# A nanobody against a DUF488 domain protein

The target is a DUF488 domain-containing protein from the Bacillus cereus group: MNGTLYCVCISRIKDLPDIDLKFFAVRVKKFLPDGWEYIDSLAPSKRLFSDTQNFKKEGSWNEESFQKFYKPRFRDEITNNHQAKADLKRMVLELRSGKDVAFACYCGNHQICHRGIIGEIFENVGFQVIYI

The starting binder is a nanobody of 124 residues: QVQLQESGGGLVQAGGSLKLSCTASGLDLRYINVGWFRQIARKKREFVASIYAYNGDLNYLDSVKGRFIISRDDAKNTLYLQMNSLKPEDTAVYYCAASEDESEDTDENFWNYWGQGTQVTVSS

In silico complex, binder last:
Amino acid sequence: MNGTLYCVCISRIKDLPDIDLKFFAVRVKKFLPDGWEYIDSLAPSKRLFSDTQNFKKEGSWNEESFQKFYKPRFRDEITNNHQAKADLKRMVLELRSGKDVAFACYCGNHQICHRGIIGEIFENVGFQVIYI
Amino acid sequence: QVQLQESGGGLVQAGGSLKLSCTASGLDLRYINVGWFRQIARKKREFVASIYAYNGDLNYLDSVKGRFIISRDDAKNTLYLQMNSLKPEDTAVYYCAASEDESEDTDENFWNYWGQGTQVTVSS
Repeated sequence: MNGTLYCVCISRIKDLPDIDLKFFAVRVKKFLPDGWEYIDSLAPSKRLFSDTQNFKKEGSWNEESFQKFYKPRFRDEITNNHQAKADLKRMVLELRSGKDVAFACYCGNHQICHRGIIGEIFENVGFQVIYI
Repeated sequence: QVQLQESGGGLVQAGGSLKLSCTASGLDLRYINVGWFRQIARKKREFVASIYAYNGDLNYLDSVKGRFIISRDDAKNTLYLQMNSLKPEDTAVYYCAASEDESEDTDENFWNYWGQGTQVTVSS
């Protein structure tokens, strides 16, 4: 049986089961909880992050701007990033061994966040994903 | 479900003190930016004070610095605002807020979760 991928908001990690492989995937690392591994390969690029901040400053960050501008760009960044593919492979191997994996970012709404995009990628290839 | 609930508002004479509390559920306040905003009449909500995630860096609106003290009780998952030397211009609805944003911007558009507000009225 494959393990479960937990796509979690970092402020809700108390709700996680005991998990060995835990990735904290953010552009700006302000902290790193004990037992988590920081990776930036599965976080948005500096440019994409900056464009998102501009949308937020203007009050135009919503599901529409996420779907139309952010999501395609983030998928393209992952596809063209060798380290991102390596980190995804680590997640796949752990899940196929029957172990759970956690993937965290700051945002609480996975529907407008890269953590939701990562979760969707794993769902599309047949893994169970739980959003927290 | 994420919920922020303010308490401690009320009527106070100028020069007096008041302590606001904000209890959070569904969030661990250690790992999110938390703060207070206030709204006077129908104006945009004005940043008052914040504690940034984990490291606890503090930020204050210049006009309240030295009079207001923000603090967080991690065990109770509760945010506080001690307001001293209150002035009539501090009269406002005070909101507890939290930000998941990686930036430390004080514009309300960067803040994701909001309480319902508590009225603070400072009489002369």

The site is made mostly of target loops, which supply I10 to R12, V28, K30, F31, P33, G59 and Y106 to G108. A strand adds C9, and helices add I13, F49, Q53, K56 and K57. Residues are numbered sequentially along each chain, not by an antibody scheme.

Every structure and outcome here is a computed prediction, and none comes from an experiment. Each candidate is built from and compared with the parent, the best design up to that point. The first parent is the starting nanobody, which cannot be placed reliably on the target.

## The CDR3 loop

The first candidate combines E100→Q and E102→D in the binder's CDR3, and it ranks worse than the parent. One change removes a negative charge and the other shortens an acidic side chain. Neither design settles into a dependable position, so contacts cannot explain the difference.

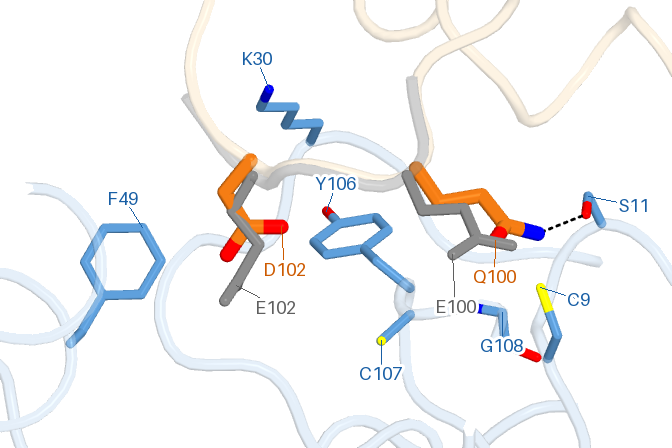
Binder changes E100→Q and E102→D near target K30, F49 and Y106, with old side chains gray, new ones orange and target residues blue. In every panel, a dashed line is a polar contact in that particular model; the text counts only contacts that most of the models share.

With G26→W in CDR1 alongside E100→Q, the candidate scores about level with the parent. Contacts can now be described: W26 lies against target R12 and forms a backbone hydrogen bond with it, while Q100 touches target C107 and hydrogen-bonds to the backbone of G108. They bring no net gain, and the starting design remains the parent.

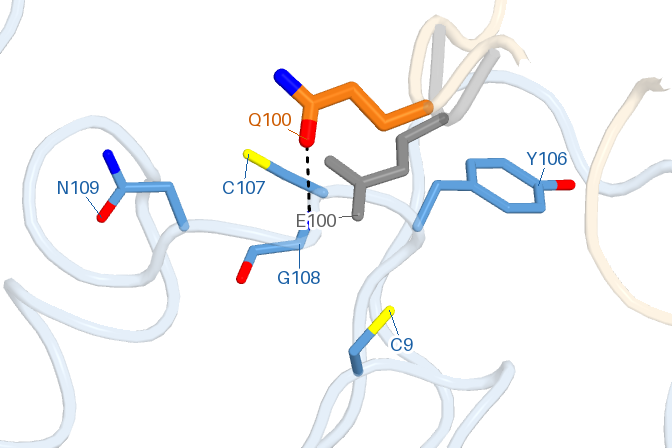
Binder E100→Q beside target Y106, C107 and G108.

E102→P is predicted to be advantageous. The nanobody now has a well-defined position, with the proline against target V28, F49 and Y106. A compact, nonpolar ring plausibly suits these hydrophobic neighbors better than a carboxylate does, and proline may also stiffen the loop. The change is carried forward.

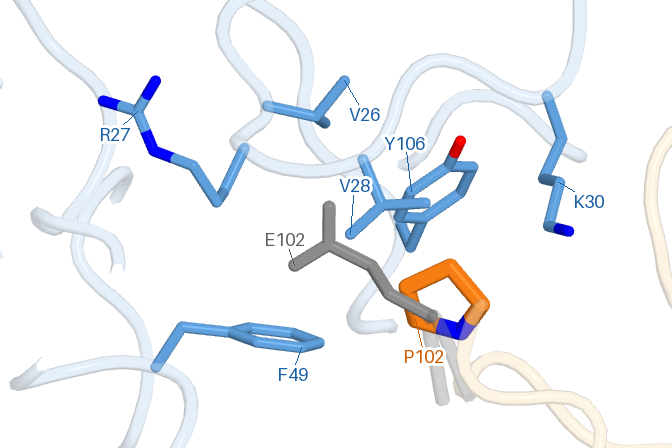
Binder E102→P among target V28, F49 and Y106.

Further along CDR3, D105→Y makes predicted affinity decrease sharply. The parent's aspartate only grazes target K57, yet with tyrosine the binding arrangement becomes uncertain again. Lost attraction to the lysine or added bulk could be responsible, although so light a contact hardly explains so large an effect.

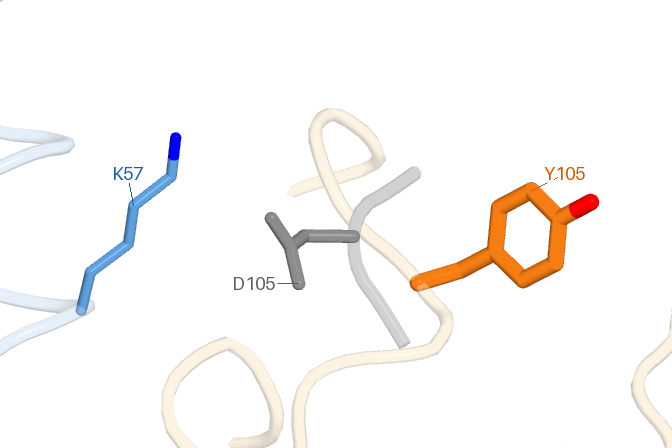
Binder D105→Y and target K57.

The candidate with E100→D scores above its parent and replaces it. Both acids rest against target Y106 and C107 and hydrogen-bond to the backbone of G108, so the contacts do not reveal the cause. Aspartate is one methylene shorter and may make the same interactions at a lower cost in flexibility.

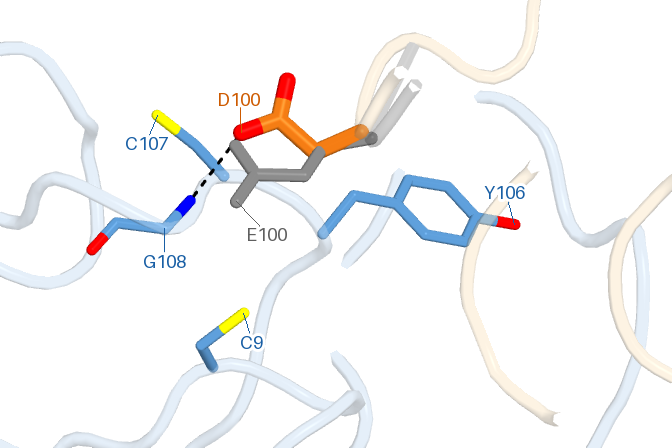
Binder E100→D next to target Y106, C107 and G108.

## Around target F31, F49 and K56

Y31→L, in CDR1, is expected to give a weaker binder. The tyrosine spans target S11, I13, F31 and P33, whereas leucine keeps the first three and loses P33. Leucine is still hydrophobic, which suggests that this patch rewards the reach and flat face of an aromatic ring.

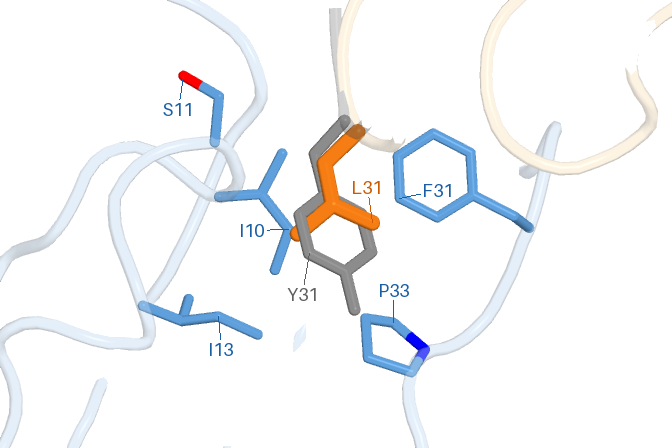
Binder Y31→L with target S11, I13, F31 and P33.

P102→E restores the original residue, and the candidate ranks worse. Glutamate still meets target F49 and Y106, but trades nonpolar contact with V28 for a hydrogen bond to that residue's backbone, and its own backbone bonds to target K30. Elsewhere, binder Y31 gains target I10 and binder E104 loses K30. The new hydrogen bonds apparently do not repay the cost of placing a charge among hydrophobic groups, and proline stays.

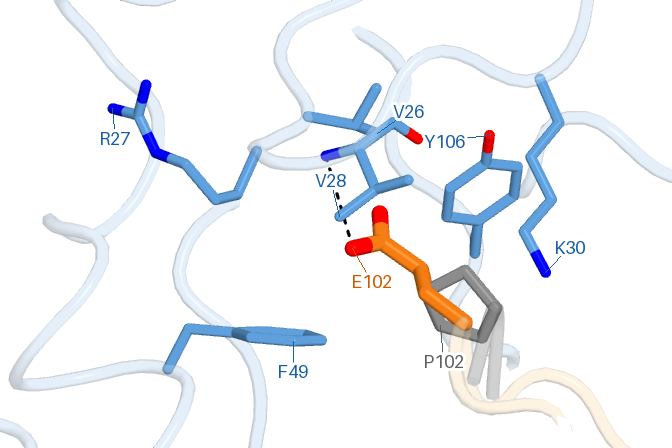
Binder P102→E near target V28, K30, F49 and Y106.

Next door, D101→E is predicted to be severely damaging. In the parent, D101 hydrogen-bonds to target Q53 and forms a salt bridge with K56; with glutamate, the nanobody has no reliable placement. Since the charge is unchanged, the likely requirement is geometric, with the carboxylate held at just the distance aspartate provides.

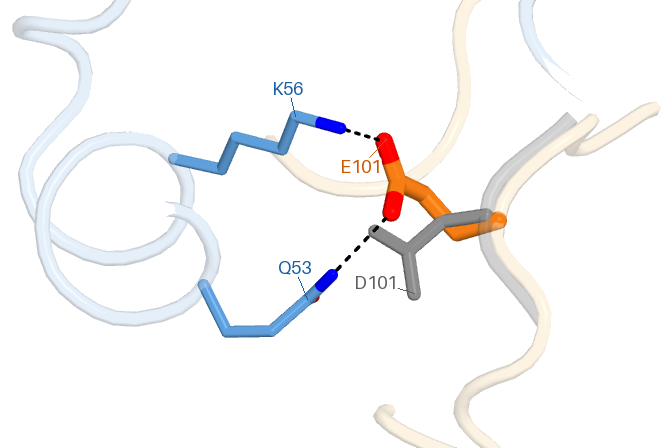
Binder D101→E beside target Q53 and K56.

## The flanks of the site

Predicted affinity increases when L27→Y in CDR1 is paired with Y54→G in CDR2. Position 27 stays peripheral, with leucine brushing target S11 and R12 and tyrosine brushing only S11. Position 54 gives up its ring contact with target F31 and now just skims K30 and F31, while binder N33 gains a hydrogen bond to K30. Removing the ring may make room for that bond, but neither change is tested alone. Both pass into the new parent.

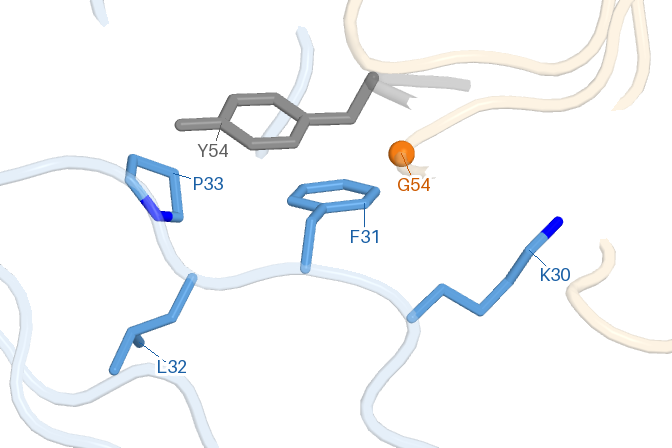
Binder Y54→G facing target K30, F31 and P33.

Y113→R, at the end of CDR3, is predicted to be tolerated, with essentially no change in rank. Either side chain makes only glancing contact with target G108, as expected of a position at the rim. The bond from binder N33 to target K30 disappears without an evident net penalty, so it may contribute only modestly. The parent is retained.

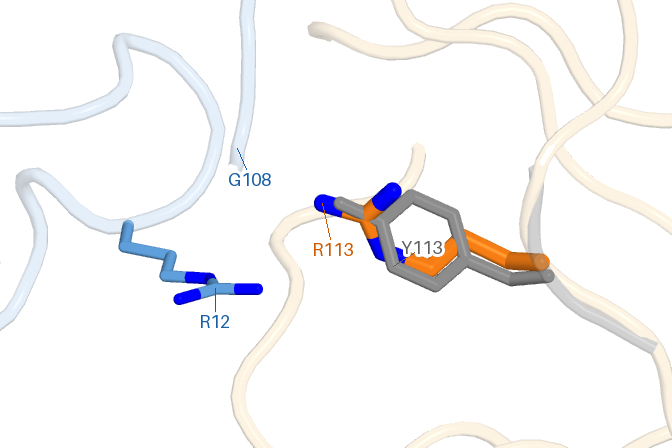
Binder Y113→R near target R12 and G108.

A candidate carrying D101→S and F110→L in CDR3 scores far below the parent. Serine keeps the hydrogen bond to target Q53 but cannot form the salt bridge with K56. Leucine lies against target K56 and K57 as phenylalanine does, but misses Q53. Binder P102 and E104 also lose contact with target K30, and binder S103 loses a hydrogen bond to Q53. The loop seems to loosen along the helix, though the blame cannot be divided between the two changes.

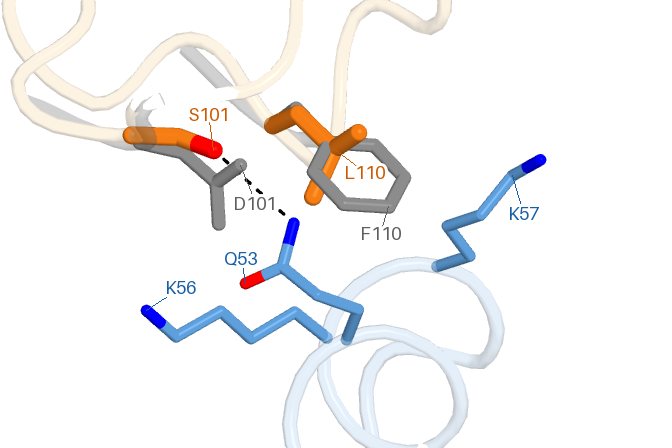
Binder D101→S and F110→L along target Q53, K56 and K57.

## The surfaces near target S11 and K30

I32→L in CDR1 is expected to make a stronger binder, and this candidate becomes the parent. Isoleucine scarcely reaches target S11, whereas leucine rests against it, and binder Y27 gains contact with target C9. The two side chains are isomers, so the benefit probably comes from shape: moving the branch away from the backbone may let CDR1 sit closer.

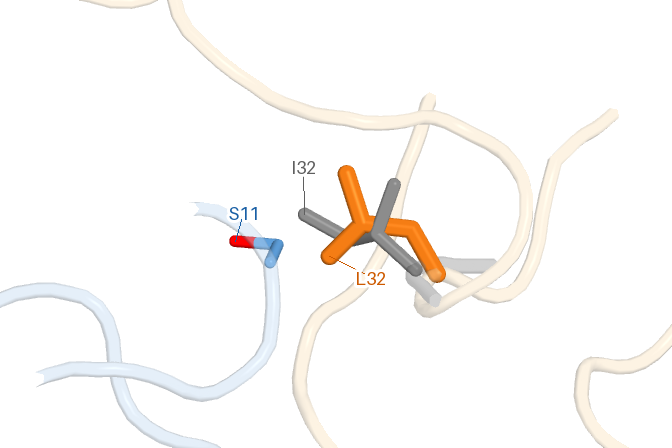
Binder I32→L beside target S11.

With P102→Y, the design ranks far worse. Proline fits among target V28, K30, F49 and Y106; tyrosine keeps K30 and Y106 and reaches F31, but leaves V28 and F49. Binder Y31 also loses target I13, and binder N33 its bond to K30. Taken with the glutamate result, this suggests a recess that suits a compact nonpolar residue, where a large ring disturbs the neighboring contacts.

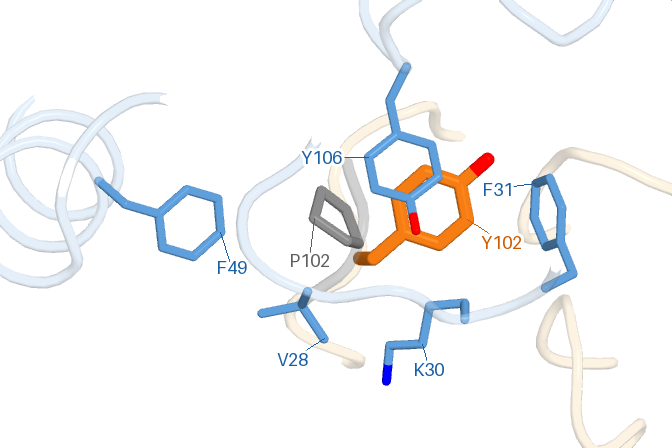
Binder P102→Y with target V28, K30, F31, F49 and Y106.

Y31→L is tried again in the current parent, and predicted affinity decreases steeply. Tyrosine here covers target I10, S11, I13, F31 and P33, of which leucine keeps only S11 and F31. The penalty exceeds the earlier one, plausibly because more of the interface now depends on this ring.

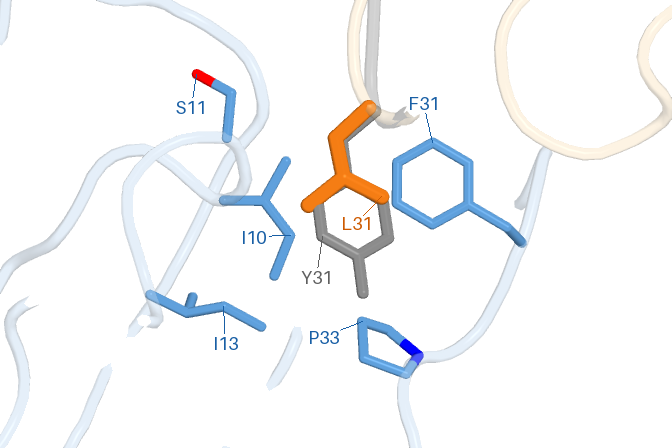
Binder Y31→L against target I10, S11, I13, F31 and P33.

Together, Y27→K and G54→A are predicted to be highly damaging. Lysine keeps the tyrosine's contacts with target S11 and R12 but loses C9, and it brings a positive charge close to the arginine. Alanine presses on target F31, where glycine only skims K30 and F31. Charge repulsion, lost ring contact or crowding could each contribute, and this pair cannot distinguish them.

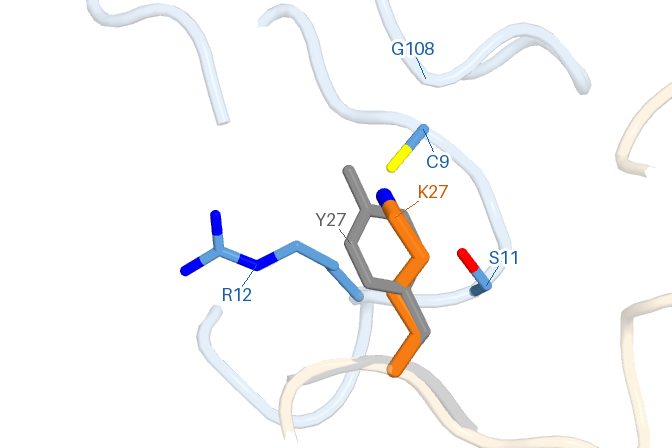
Binder Y27→K near target C9, S11 and R12.

The single change G54→S scores below the parent. Serine makes firmer contact with target K30 than glycine does, so more contact is not necessarily better. In keeping with the tyrosine and alanine variants, the position may have little room for a side chain, or CDR2 may need a backbone conformation that comes most easily to glycine.

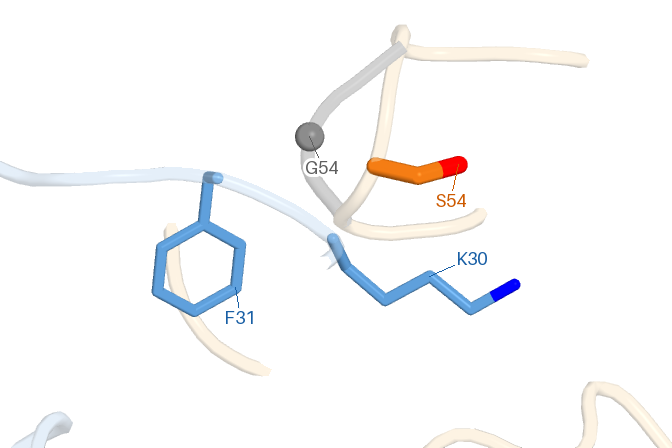
Binder G54→S beside target K30 and F31.

L32→G is expected to yield a much weaker binder. Glycine keeps no lasting contact with the target where leucine meets S11, and binder Y27 loses both target C9 and R12. As with isoleucine, the effect extends to position 27, which suggests that L32 helps hold CDR1 in shape.

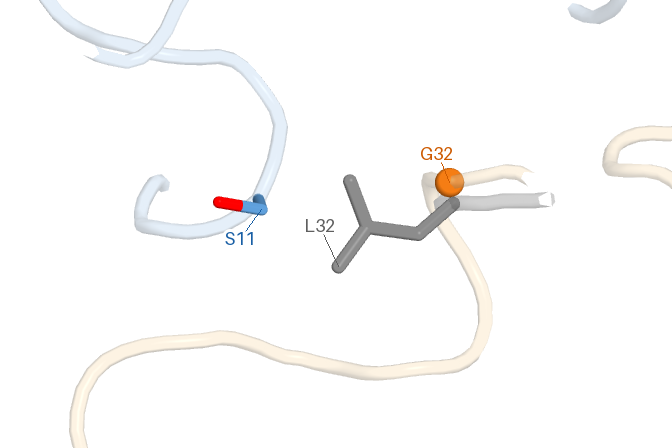
Binder L32→G at target S11.

## The interface as a whole

The best design carries L27→Y, I32→L, Y54→G, E100→D and E102→P. It ranks far better than the start and has a confidently predicted interface.

Its sequence is: QVQLQESGGGLVQAGGSLKLSCTASGYDLRYLNVGWFRQIARKKREFVASIYAGNGDLNYLDSVKGRFIISRDDAKNTLYLQMNSLKPEDTAVYYCAASDDPSEDTDENFWNYWGQGTQVTVSS

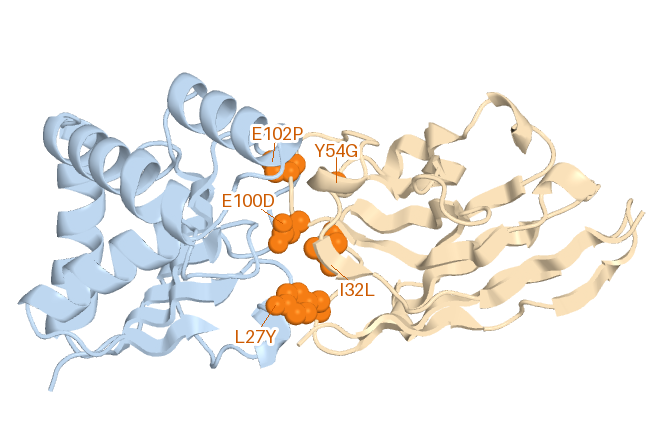
The final complex, with the target pale blue, the binder pale orange and side chains that differ from the start as orange spheres.

The predictions favor a CDR3 that joins a compact nonpolar residue to short acids. Binder P102 fits among target V28, K30, F49 and Y106, while D100 lies on Y106 and C107 and bonds to the backbone of G108. Along the target helix, binder D101 engages Q53 and K56, and D105 forms a salt bridge with K57. Binder F110 covers all three residues, and N109 bonds to the backbone of K57.

In CDR1, they favor a broad aromatic ring at position 31, spanning target I10, S11, I13, F31 and P33, and leucine at 32 against S11. Binder Y27 lies over target C9, S11 and R12, although its contribution is never isolated. Supporting contacts come from binder D28, whose backbone pairs with that of target S11, from N33 at target K30, and from A53 at target F31. Glycine is the preferred residue among those tried at 54.

The predictions argue against glutamate at 100, 101 or 102, tyrosine at 102 or 105, smaller side chains at 31 or 32, and even a serine at 54. Overall, they favor side chains of closely matched length and shape, since the right charge or an extra contact is not enough.